The surface this binder covers is a long, largely hydrophobic loop, rich in proline and phenylalanine, together with neighbouring stretches of helix and strand. It belongs to a DUF6036 domain-containing protein from Armatimonadota, and the sequence shown may be just one domain of that protein.

Target: MPSPEIDFQGIVRQLTTANIRFVVIGGVAMNLHGADNLTTDMDISFARDRENAVALAKLLSAQNARPRGFPADLPFVIDAQVFRNSTNLTLDTDWGSFDMLAEPDGVDGFEGLWDRAVVMEVDELAVRVASIPDLIAMKRAADRPKDREHIMQLEALQRLQSSAA

The starting design, an 87-residue minibinder: SELRIELAKAFRAFLDYVLDPEKAKHFNPEKITPEEREIYIKYLEQKKEAVEENPDFDEETDREFVENVNLSDEEIEKLKELFKRLA

A model of the two together, with the target as the first chain:
């Protein structure tokens, strides 16, 4: 590959095998809908219930998760309380950059994202990917210059899907 | 003990600090002395083992852990002050 890419298929397999409730968001989600953006990190929304927090702590500890930029030569440990209590986690992991949002701005929380998510097949696994309308809503709430470009891409993808119906 | 419970609280405040993307930009590990680094490593290695053995590491488990962690009271005091200084 001419540029680095995140192994989203491998990450999705590990999350799914651990029975984690998550929704793929951000750049990977856009690409799963048909965009062709370079993305070097994985973004998910996640449920904060006890069972999910325990599964996340086990998996991300196994991937040596730490706050982005935290010194590599210092140990760090993530426990279930972190996932129950945090809104936004920006992590470095053995997978690379891994960003997690419990309550993304612009939408009505994780369960809404989950219920509206599009189920896609990735490497024989069913994966929930945020709907195009929810991706747009989250981008509008963030309101960064790059987000406006992403909204234009998402609106184009949405029109293509309507044409294929 | 009260000292060990204070350490647990200081550690949680430290976690909240370094996990907050806006605050973490100001984290400076260069201010950790070699002695403090050794105590930090001893604490974190024990905690990692405890979390691995009890996946549902809740608040009560955390309190039990800190009461039994293999550090002297002097080491606990130094580590508490480190977490407070870093956060």
């Amino acid at each position: 590959m001419p540029s680095p890419e995140i192994d989203f298929q491998g990450i999705v397999r590990q999350l799914t095998t651990a029975n984690i409730r998550f929704v793929v968001i951000g750049g990977v989600a856009m690409n799963l809908h048909g965009a062709d953006n370079l993305t070097t990190d994985m973004d998910i929304s996640f449920a904060r219930d006890r069972e999910n927090a325990v599964a996340l702590a086990k998996l991300l500890s196994a991937q040596n998760a730490r706050p982005r930029g935290f010194p590599a030569d210092l140990p760090f440990v993530i426990d279930a309380q972190v996932f129950r209590n945090s809104t936004n986690l920006t992590l470095d992991t053995d997978w690379g950059s891994f960003d997690m949002l419990a309550e993304p701005d612009g939408v009505d929380g994780f369960e809404g994202l989950w219920d509206r998510a599009v189920v896609m097949e990735v490497d024989e696994l069913a994966v929930r990917v945020a709907s195009i309308p929810d991706l747009i809503a989250m981008k509008r709430a963030a309101d960064r210059p790059k987000d406006r470009e992403h909204i234009m891409q998402l609106e184009a993808l949405q029109r293509l899907q309507s044409s294929a119906a | 003990s009260e000292l060990r419970i204070e350490l647990a609280k200081a550690f949680r405040a430290f976690l909240d600090y370094v996990l907050d993307p806006e605050k973490a930009k100001h984290f400076n590990p260069e201010k950790i002395t070699p002695e403090e680094r050794e105590i930090y490593i001893k604490y974190l290695e024990q905690k990692k083992e405890a979390v691995e053995e009890n996946p549902d590491f809740d608040e009560e488990t955390d309190r039990e852990f800190v009461e039994n962690v293999n550090l002297s009271d002097e080491e606990i005091e130094k580590l508490k002050e480190l977490f407070k200084r870093l956060a």

All structures and binding changes here are a computer model's predictions rather than observations.

The binder lays its first and third helices against the target loop around Phe70, Pro75, Phe76 and Val77. Binder Arg12, Arg37 and Asp56 form salt bridges with target Asp79, Asp73 and Arg50, respectively. Each round makes mutations in the best binder so far, called the template, and is judged against it.

How do R37I and K47M affect the starting design? The variant is predicted to fall far short of it. In the template's third helix, Arg37 pairs with target Asp73 and touches Leu74, while Lys47 rests on target Val77. Isoleucine cannot form that salt bridge, a plausible cost, but the variant has no reliable pose in which to check either mutation. The template stays.

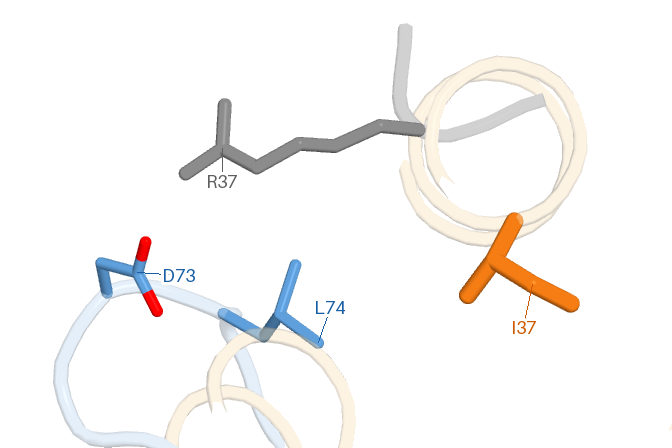
R37I near target Asp73 and Leu74, with the variant overlaid on the earlier pose; close-ups show old side chains gray, new ones orange and target residues blue. Only one of the repeated predictions is pictured each time, with dashes for its possible hydrogen bonds; the text goes by what most predictions agree on, which may be fewer bonds.

Which binds more strongly, the template or a variant with P21G and E81N? The variant is predicted to be stronger. Binder Pro21, in a loop, only grazes target Asn88 and Thr90, whereas Gly21 hydrogen-bonds to Thr90 through its backbone. Binder Leu19 gains a backbone bond to target Thr90, and binder Asp20 bonds to target Asn88. Removing the rigid proline may let this loop settle against the strand. Binder position 81 makes no steady contact either way, though its contribution is untested. Both mutations enter the template.

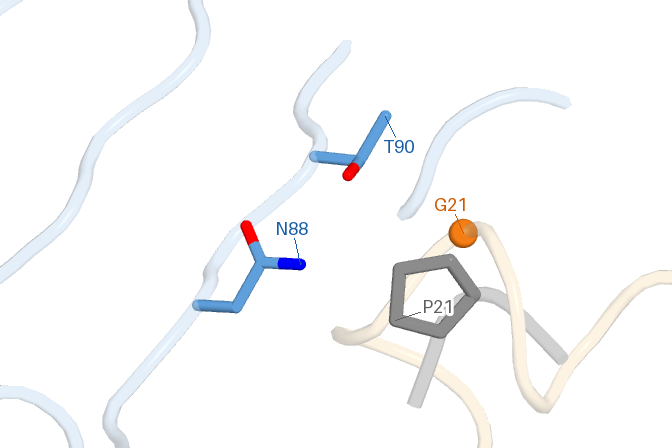
P21G beside target Asn88 and Thr90.

If L44F and D58A are introduced, does binding go down? Yes, predicted binding drops. Binder Phe44 covers target Pro75, Phe76 and Val77, as leucine does. Binder Ala58 loses the aspartate's backbone bond to target Gln81, binder Arg12 loses its salt bridge, and binder Asp62 comes near the like-charged target Asp79. This polar disturbance may explain the drop, and the template is kept.

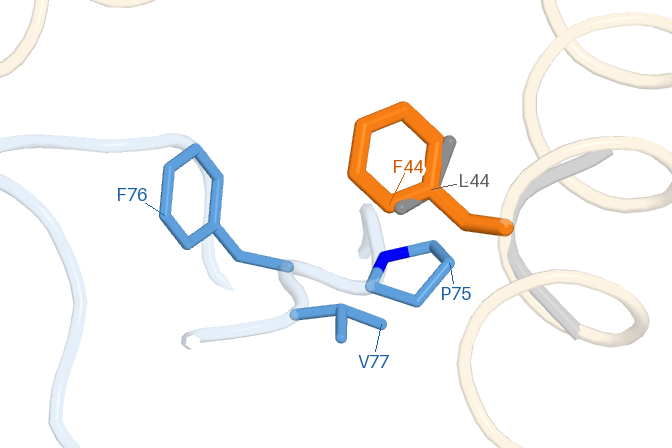
L44F against target Pro75, Phe76 and Val77.

Does a variant with L15Q and L44M gain or lose affinity? Neither; computed affinity is about the same. Binder Gln15, in the first helix, keeps leucine's contact with target Phe76, reaches Val82 and bonds to the Val77 backbone. Binder Met44 preserves the existing packing. The added contacts bring no clear benefit, so neither mutation is retained.

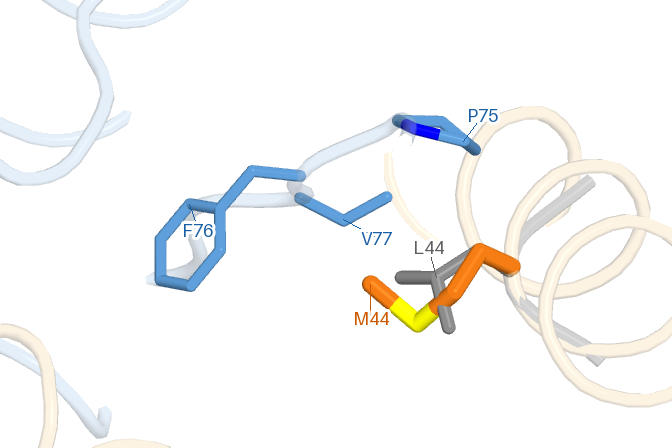
L44M against target Pro75, Phe76 and Val77.

What do G21K and L44Q do to the binder? The variant probably matches the template, which stays. Binder Lys21 trades a backbone bond for packing on target Thr90. Binder Gln44 gives up target Phe76 but bonds to the Val77 backbone. These exchanges may balance, and even losing binder Arg12's salt bridge carries no evident net cost.

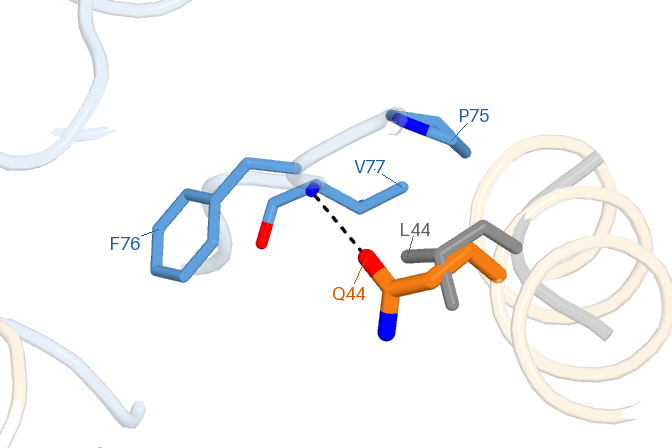
L44Q beside target Pro75, Phe76 and Val77.

How does a variant with R37F and V51M rank? The template is predicted to bind more strongly, and is kept. Binder Phe37 packs on target Leu74 and Pro75 but cannot pair with Asp73. Binder Met51 keeps valine's contacts with target Val77 and Asp79, while the bonds from binder Asp20 and Gly21 disappear. Both hydrophobic replacements of Arg37 accompany losses, suggesting its charge matters, though neither is tested alone.

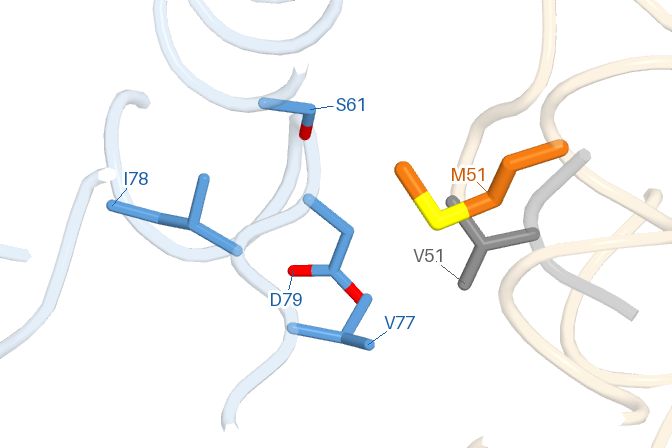
V51M among target Ser61, Val77, Ile78 and Asp79.

Would D16Q and P29Y lower binding? No, in the model it holds steady. Binder Asp16 hardly reaches target Ser86, while Gln16 bonds to the target's Asn85 backbone. Binder Tyr29 sits on target Pro71 as proline does, so the larger ring finds no new partner. The template is unchanged.

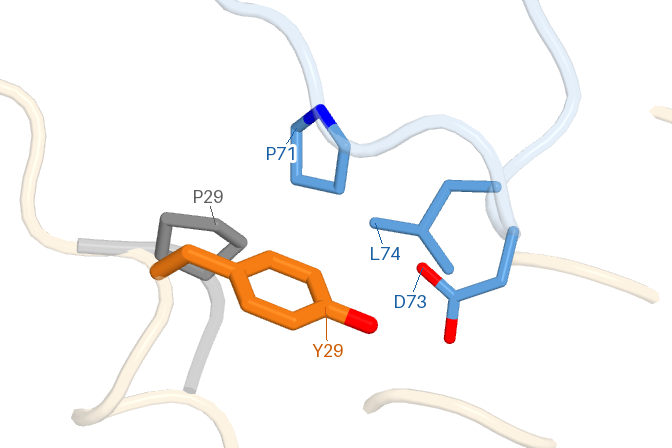
P29Y near target Pro71, Asp73 and Leu74.

Is affinity gained or lost with L19A and P29V? Neither; it is predicted to be conserved. Binder Leu19 packs among target Pro67, Phe76, Val82 and Leu89, a patch that alanine only brushes. Binder Val29 maintains the contact with target Pro71. New packing by binder Phe11 and Leu15 may compensate for the lost bulk. Neither mutation is carried forward.

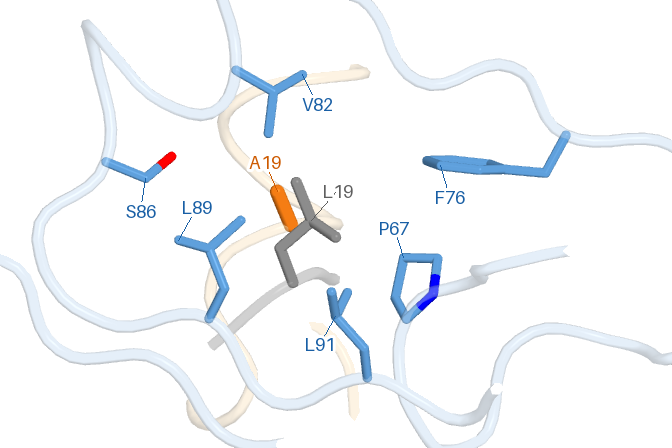
L19A facing target Pro67, Phe76, Val82, Ser86, Leu89 and Leu91.

How do L15A and D16L affect performance? The variant probably outperforms the template. Binder Ala15 nearly lets go of target Phe76, while binder Leu16 packs on target Asn85, which aspartate does not. Farther away, binder Asp56 gains backbone and side-chain bonds to target Gln81 as binder Phe57 loses its own. Shifting bulk along the helix may improve the fit, but the credit cannot be divided. Both mutations join the template.

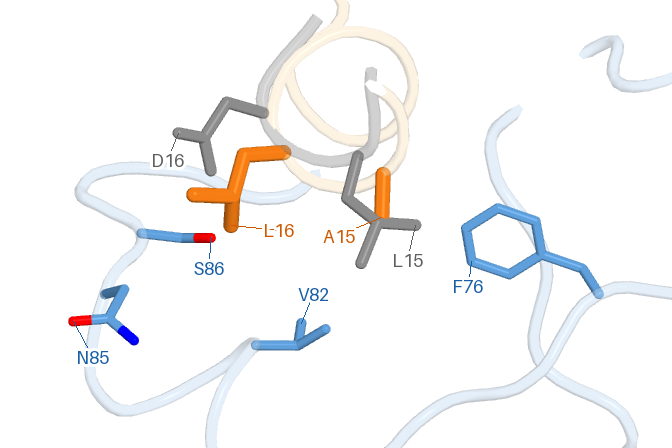
D16L and L15A near target Phe76, Val82, Asn85 and Ser86.

Which is stronger, this template or a variant with L19F and P55E? The template, by prediction, and it stays. Binder Phe19 extends leucine's packing to target Ile78 and Leu91. Binder Glu55 forms a salt bridge with target Lys58 but loses proline's backbone bond to target Ala80. Binder Arg12's bridge and binder Asp56's bonds to target Gln81 also vanish, perhaps outweighing the gains.

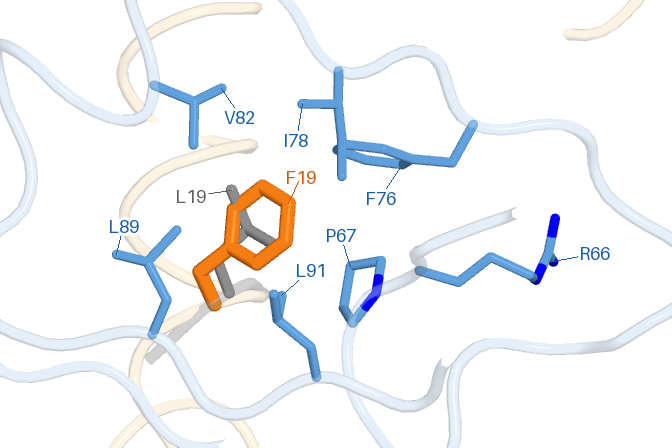
L19F among target Arg66, Pro67, Phe76, Ile78, Val82, Leu89 and Leu91.

Does binding fall with R12S and L19A? Yes, a drop is predicted. Binder Ser12 bonds to target Gln81 but gives up the bridge to Asp79. Binder Ala19 still bonds to target Thr90 through its backbone, yet loses its hydrophobic packing. L19A is tolerated earlier, so its cost may depend on the smaller neighbour at position 15 or on losing Arg12 as well. The template stands.

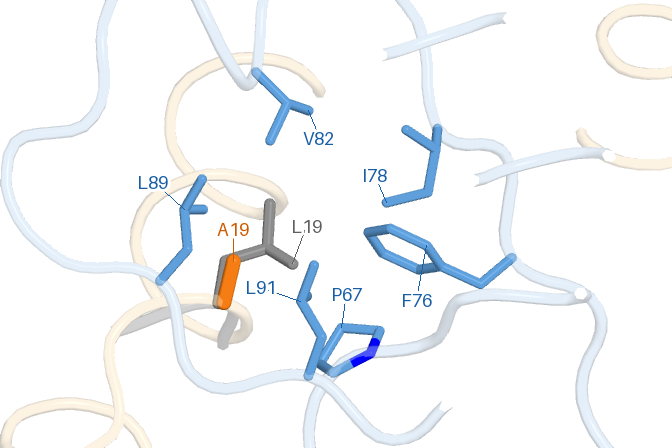
L19A facing target Pro67, Phe76, Ile78, Val82, Leu89 and Leu91.

Do K48E and D56E add affinity or remove it? Neither; modelled affinity holds about level. Binder Glu48 rests on target Val77 as lysine does, suggesting that charge matters little there. Binder Glu56 keeps the bridge to target Arg50 and the backbone bond to Gln81, though its side chain no longer bonds to Gln81. The template remains.

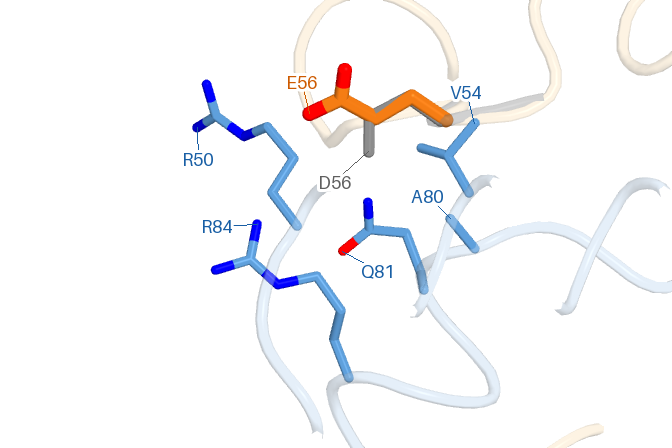
D56E near target Arg50, Val54, Ala80, Gln81 and Arg84.

What is the effect of V18F and G21Q? The variant probably underperforms the template and is set aside. Binder Val18 touches target Pro67, Phe70 and Phe76, but phenylalanine keeps only Phe70. Binder Gln21 loses the backbone bond to target Thr90, and binder Leu16 and Leu19 lose some packing. Together the larger side chains may unseat this end of the helix.

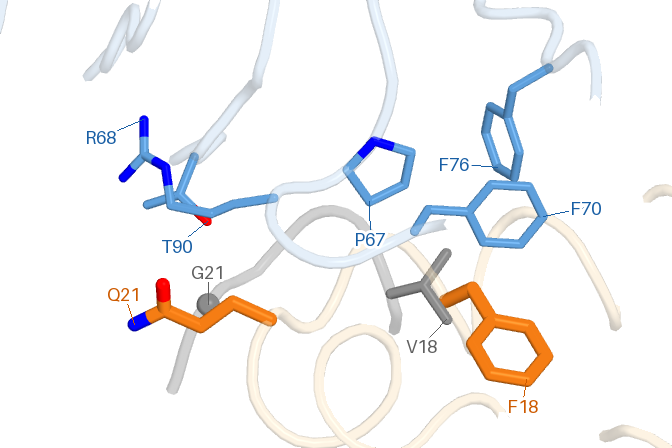
V18F and G21Q near target Pro67, Arg68, Phe70, Phe76 and Thr90.

Where does a variant with R12S and F27L rank against the template? The two look equivalent in the model, so the template stays. Binder Leu27 covers target Phe70 and Pro71 as phenylalanine does. Binder Ser12 loses the bridge to target Asp79 and only skims Gln81, so that bridge appears dispensable here.

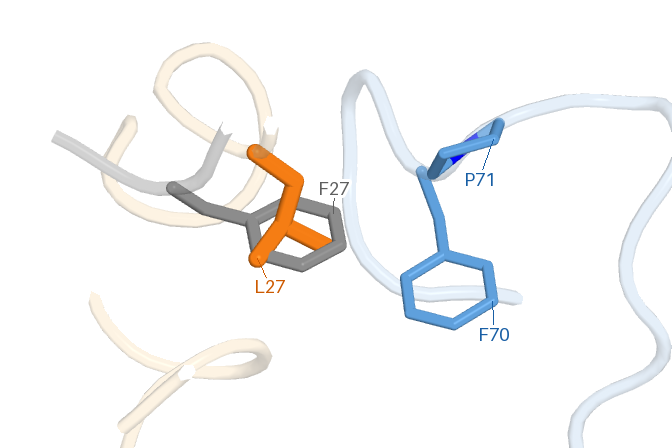
F27L against target Phe70 and Pro71.

If F14M and V18F go in, does binding weaken? No, it is expected to stay about the same. Binder Met14 leaves phenylalanine's place on target Phe70, while binder Phe18 packs on target Phe70 and Pro67 but loses Phe76. The new ring may stand in for the old, which would explain why V18F is tolerated in this pairing. The template is kept.

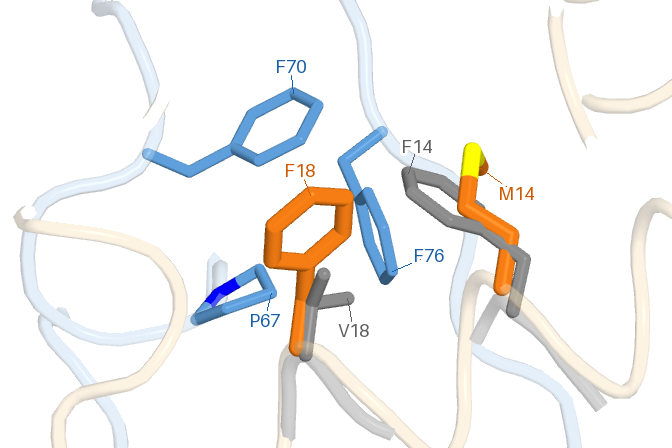
V18F and F14M near target Pro67, Phe70 and Phe76.

Is affinity raised or lowered by L16I and L44A? Neither; little change is predicted. Binder Ile16 packs on target Asn85 like leucine. Binder Ala44 keeps target Pro75 but releases Phe76 and Val77, and binder Lys47 replaces Lys48 against that valine. Despite its central location, position 44 seems not to need bulk. Neither mutation is adopted.

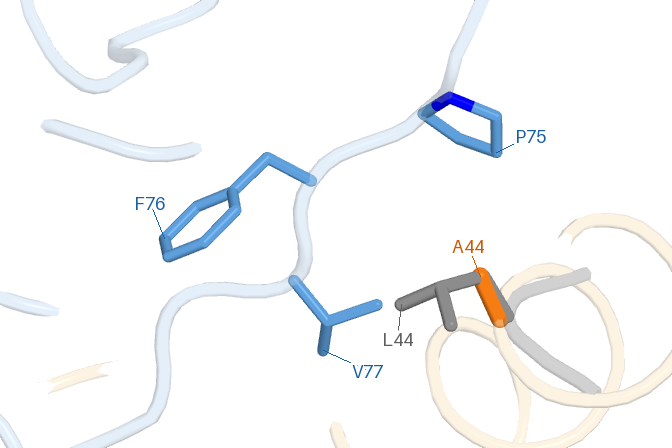
L44A beside target Pro75, Phe76 and Val77.

How do A15P and F27M affect the binder? The variant is predicted to perform far below the template, which stays. Binder Met27 keeps the packing on target Phe70 and Pro71. Binder Pro15, like alanine, makes only glancing contact, but binder Arg12 loses target Asp79 and Gln81. Proline lacks the backbone hydrogen that a helix needs, so distortion of the first helix is a plausible cause.

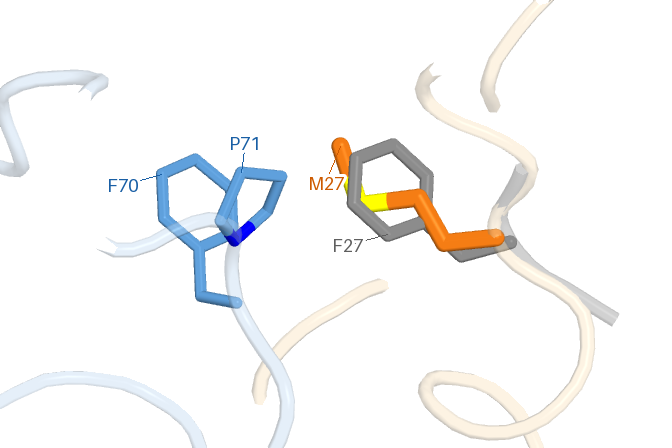
F27M against target Phe70 and Pro71.

Which binds better, the template or a variant with F14K and D58L? The template, by a wide predicted margin, so it is kept. Binder Lys14 abandons target Phe70 and finds no steady partner. Binder Leu58 packs on target Arg50, Ala80 and Gln81, where aspartate makes little contact, while binder Tyr40 and Ile41 lose some packing. A charge at hydrophobic position 14 may be disruptive, but both Asp58 replacements accompany losses, so either mutation could be responsible.

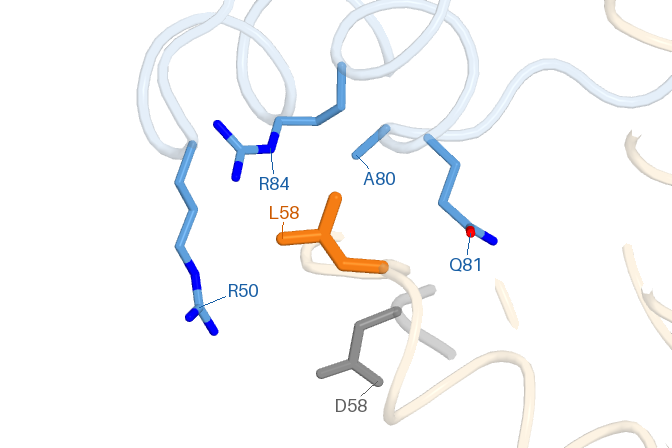
D58L near target Arg50, Ala80, Gln81 and Arg84.

The best design overall carries L15A, D16L, P21G and E81N. It is predicted to bind better than the starting design, with a confidently modelled interface.

Its sequence: SELRIELAKAFRAFALYVLDGEKAKHFNPEKITPEEREIYIKYLEQKKEAVEENPDFDEETDREFVENVNLSDEEIEKLKNLFKRLA

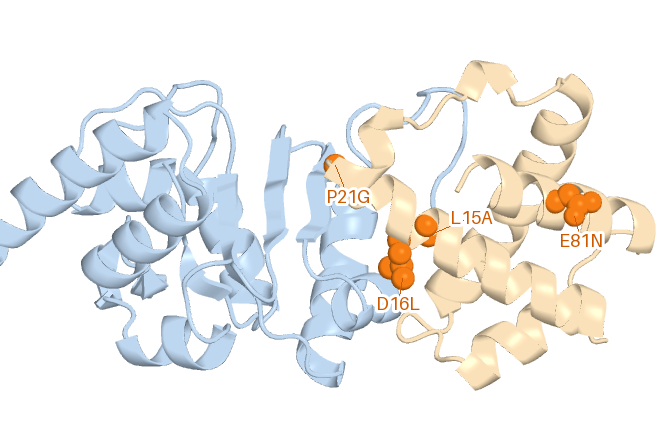
The final complex, with the target pale blue, the binder pale orange and side chains that differ from the start as orange spheres.

For this target, the predictions favor hydrophobic cover over the loop from Pro67 to Val77, supplied by binder Phe14, Val18, Leu19, Phe27, Tyr40, Ile41 and Leu44. Around that cover, they favor binder Arg37 opposite target Asp73, an acidic residue at binder position 56 opposite target Arg50, and a binder loop at positions 19 to 21 that can hydrogen-bond to target Asn88 and Thr90. They also favor alanine at binder position 15 paired with leucine or isoleucine at 16. Binder positions 29, 44 and 48 accept varied side chains, and Arg12 can sometimes be spared.

The predictions argue against replacing binder Arg37 or Asp58 with hydrophobic residues, placing proline at 15 or lysine at 14, and shrinking Arg12 and Leu19 together. Because every round pairs mutations, each preference is an inference, and extra contacts at one position do not guarantee better predicted binding.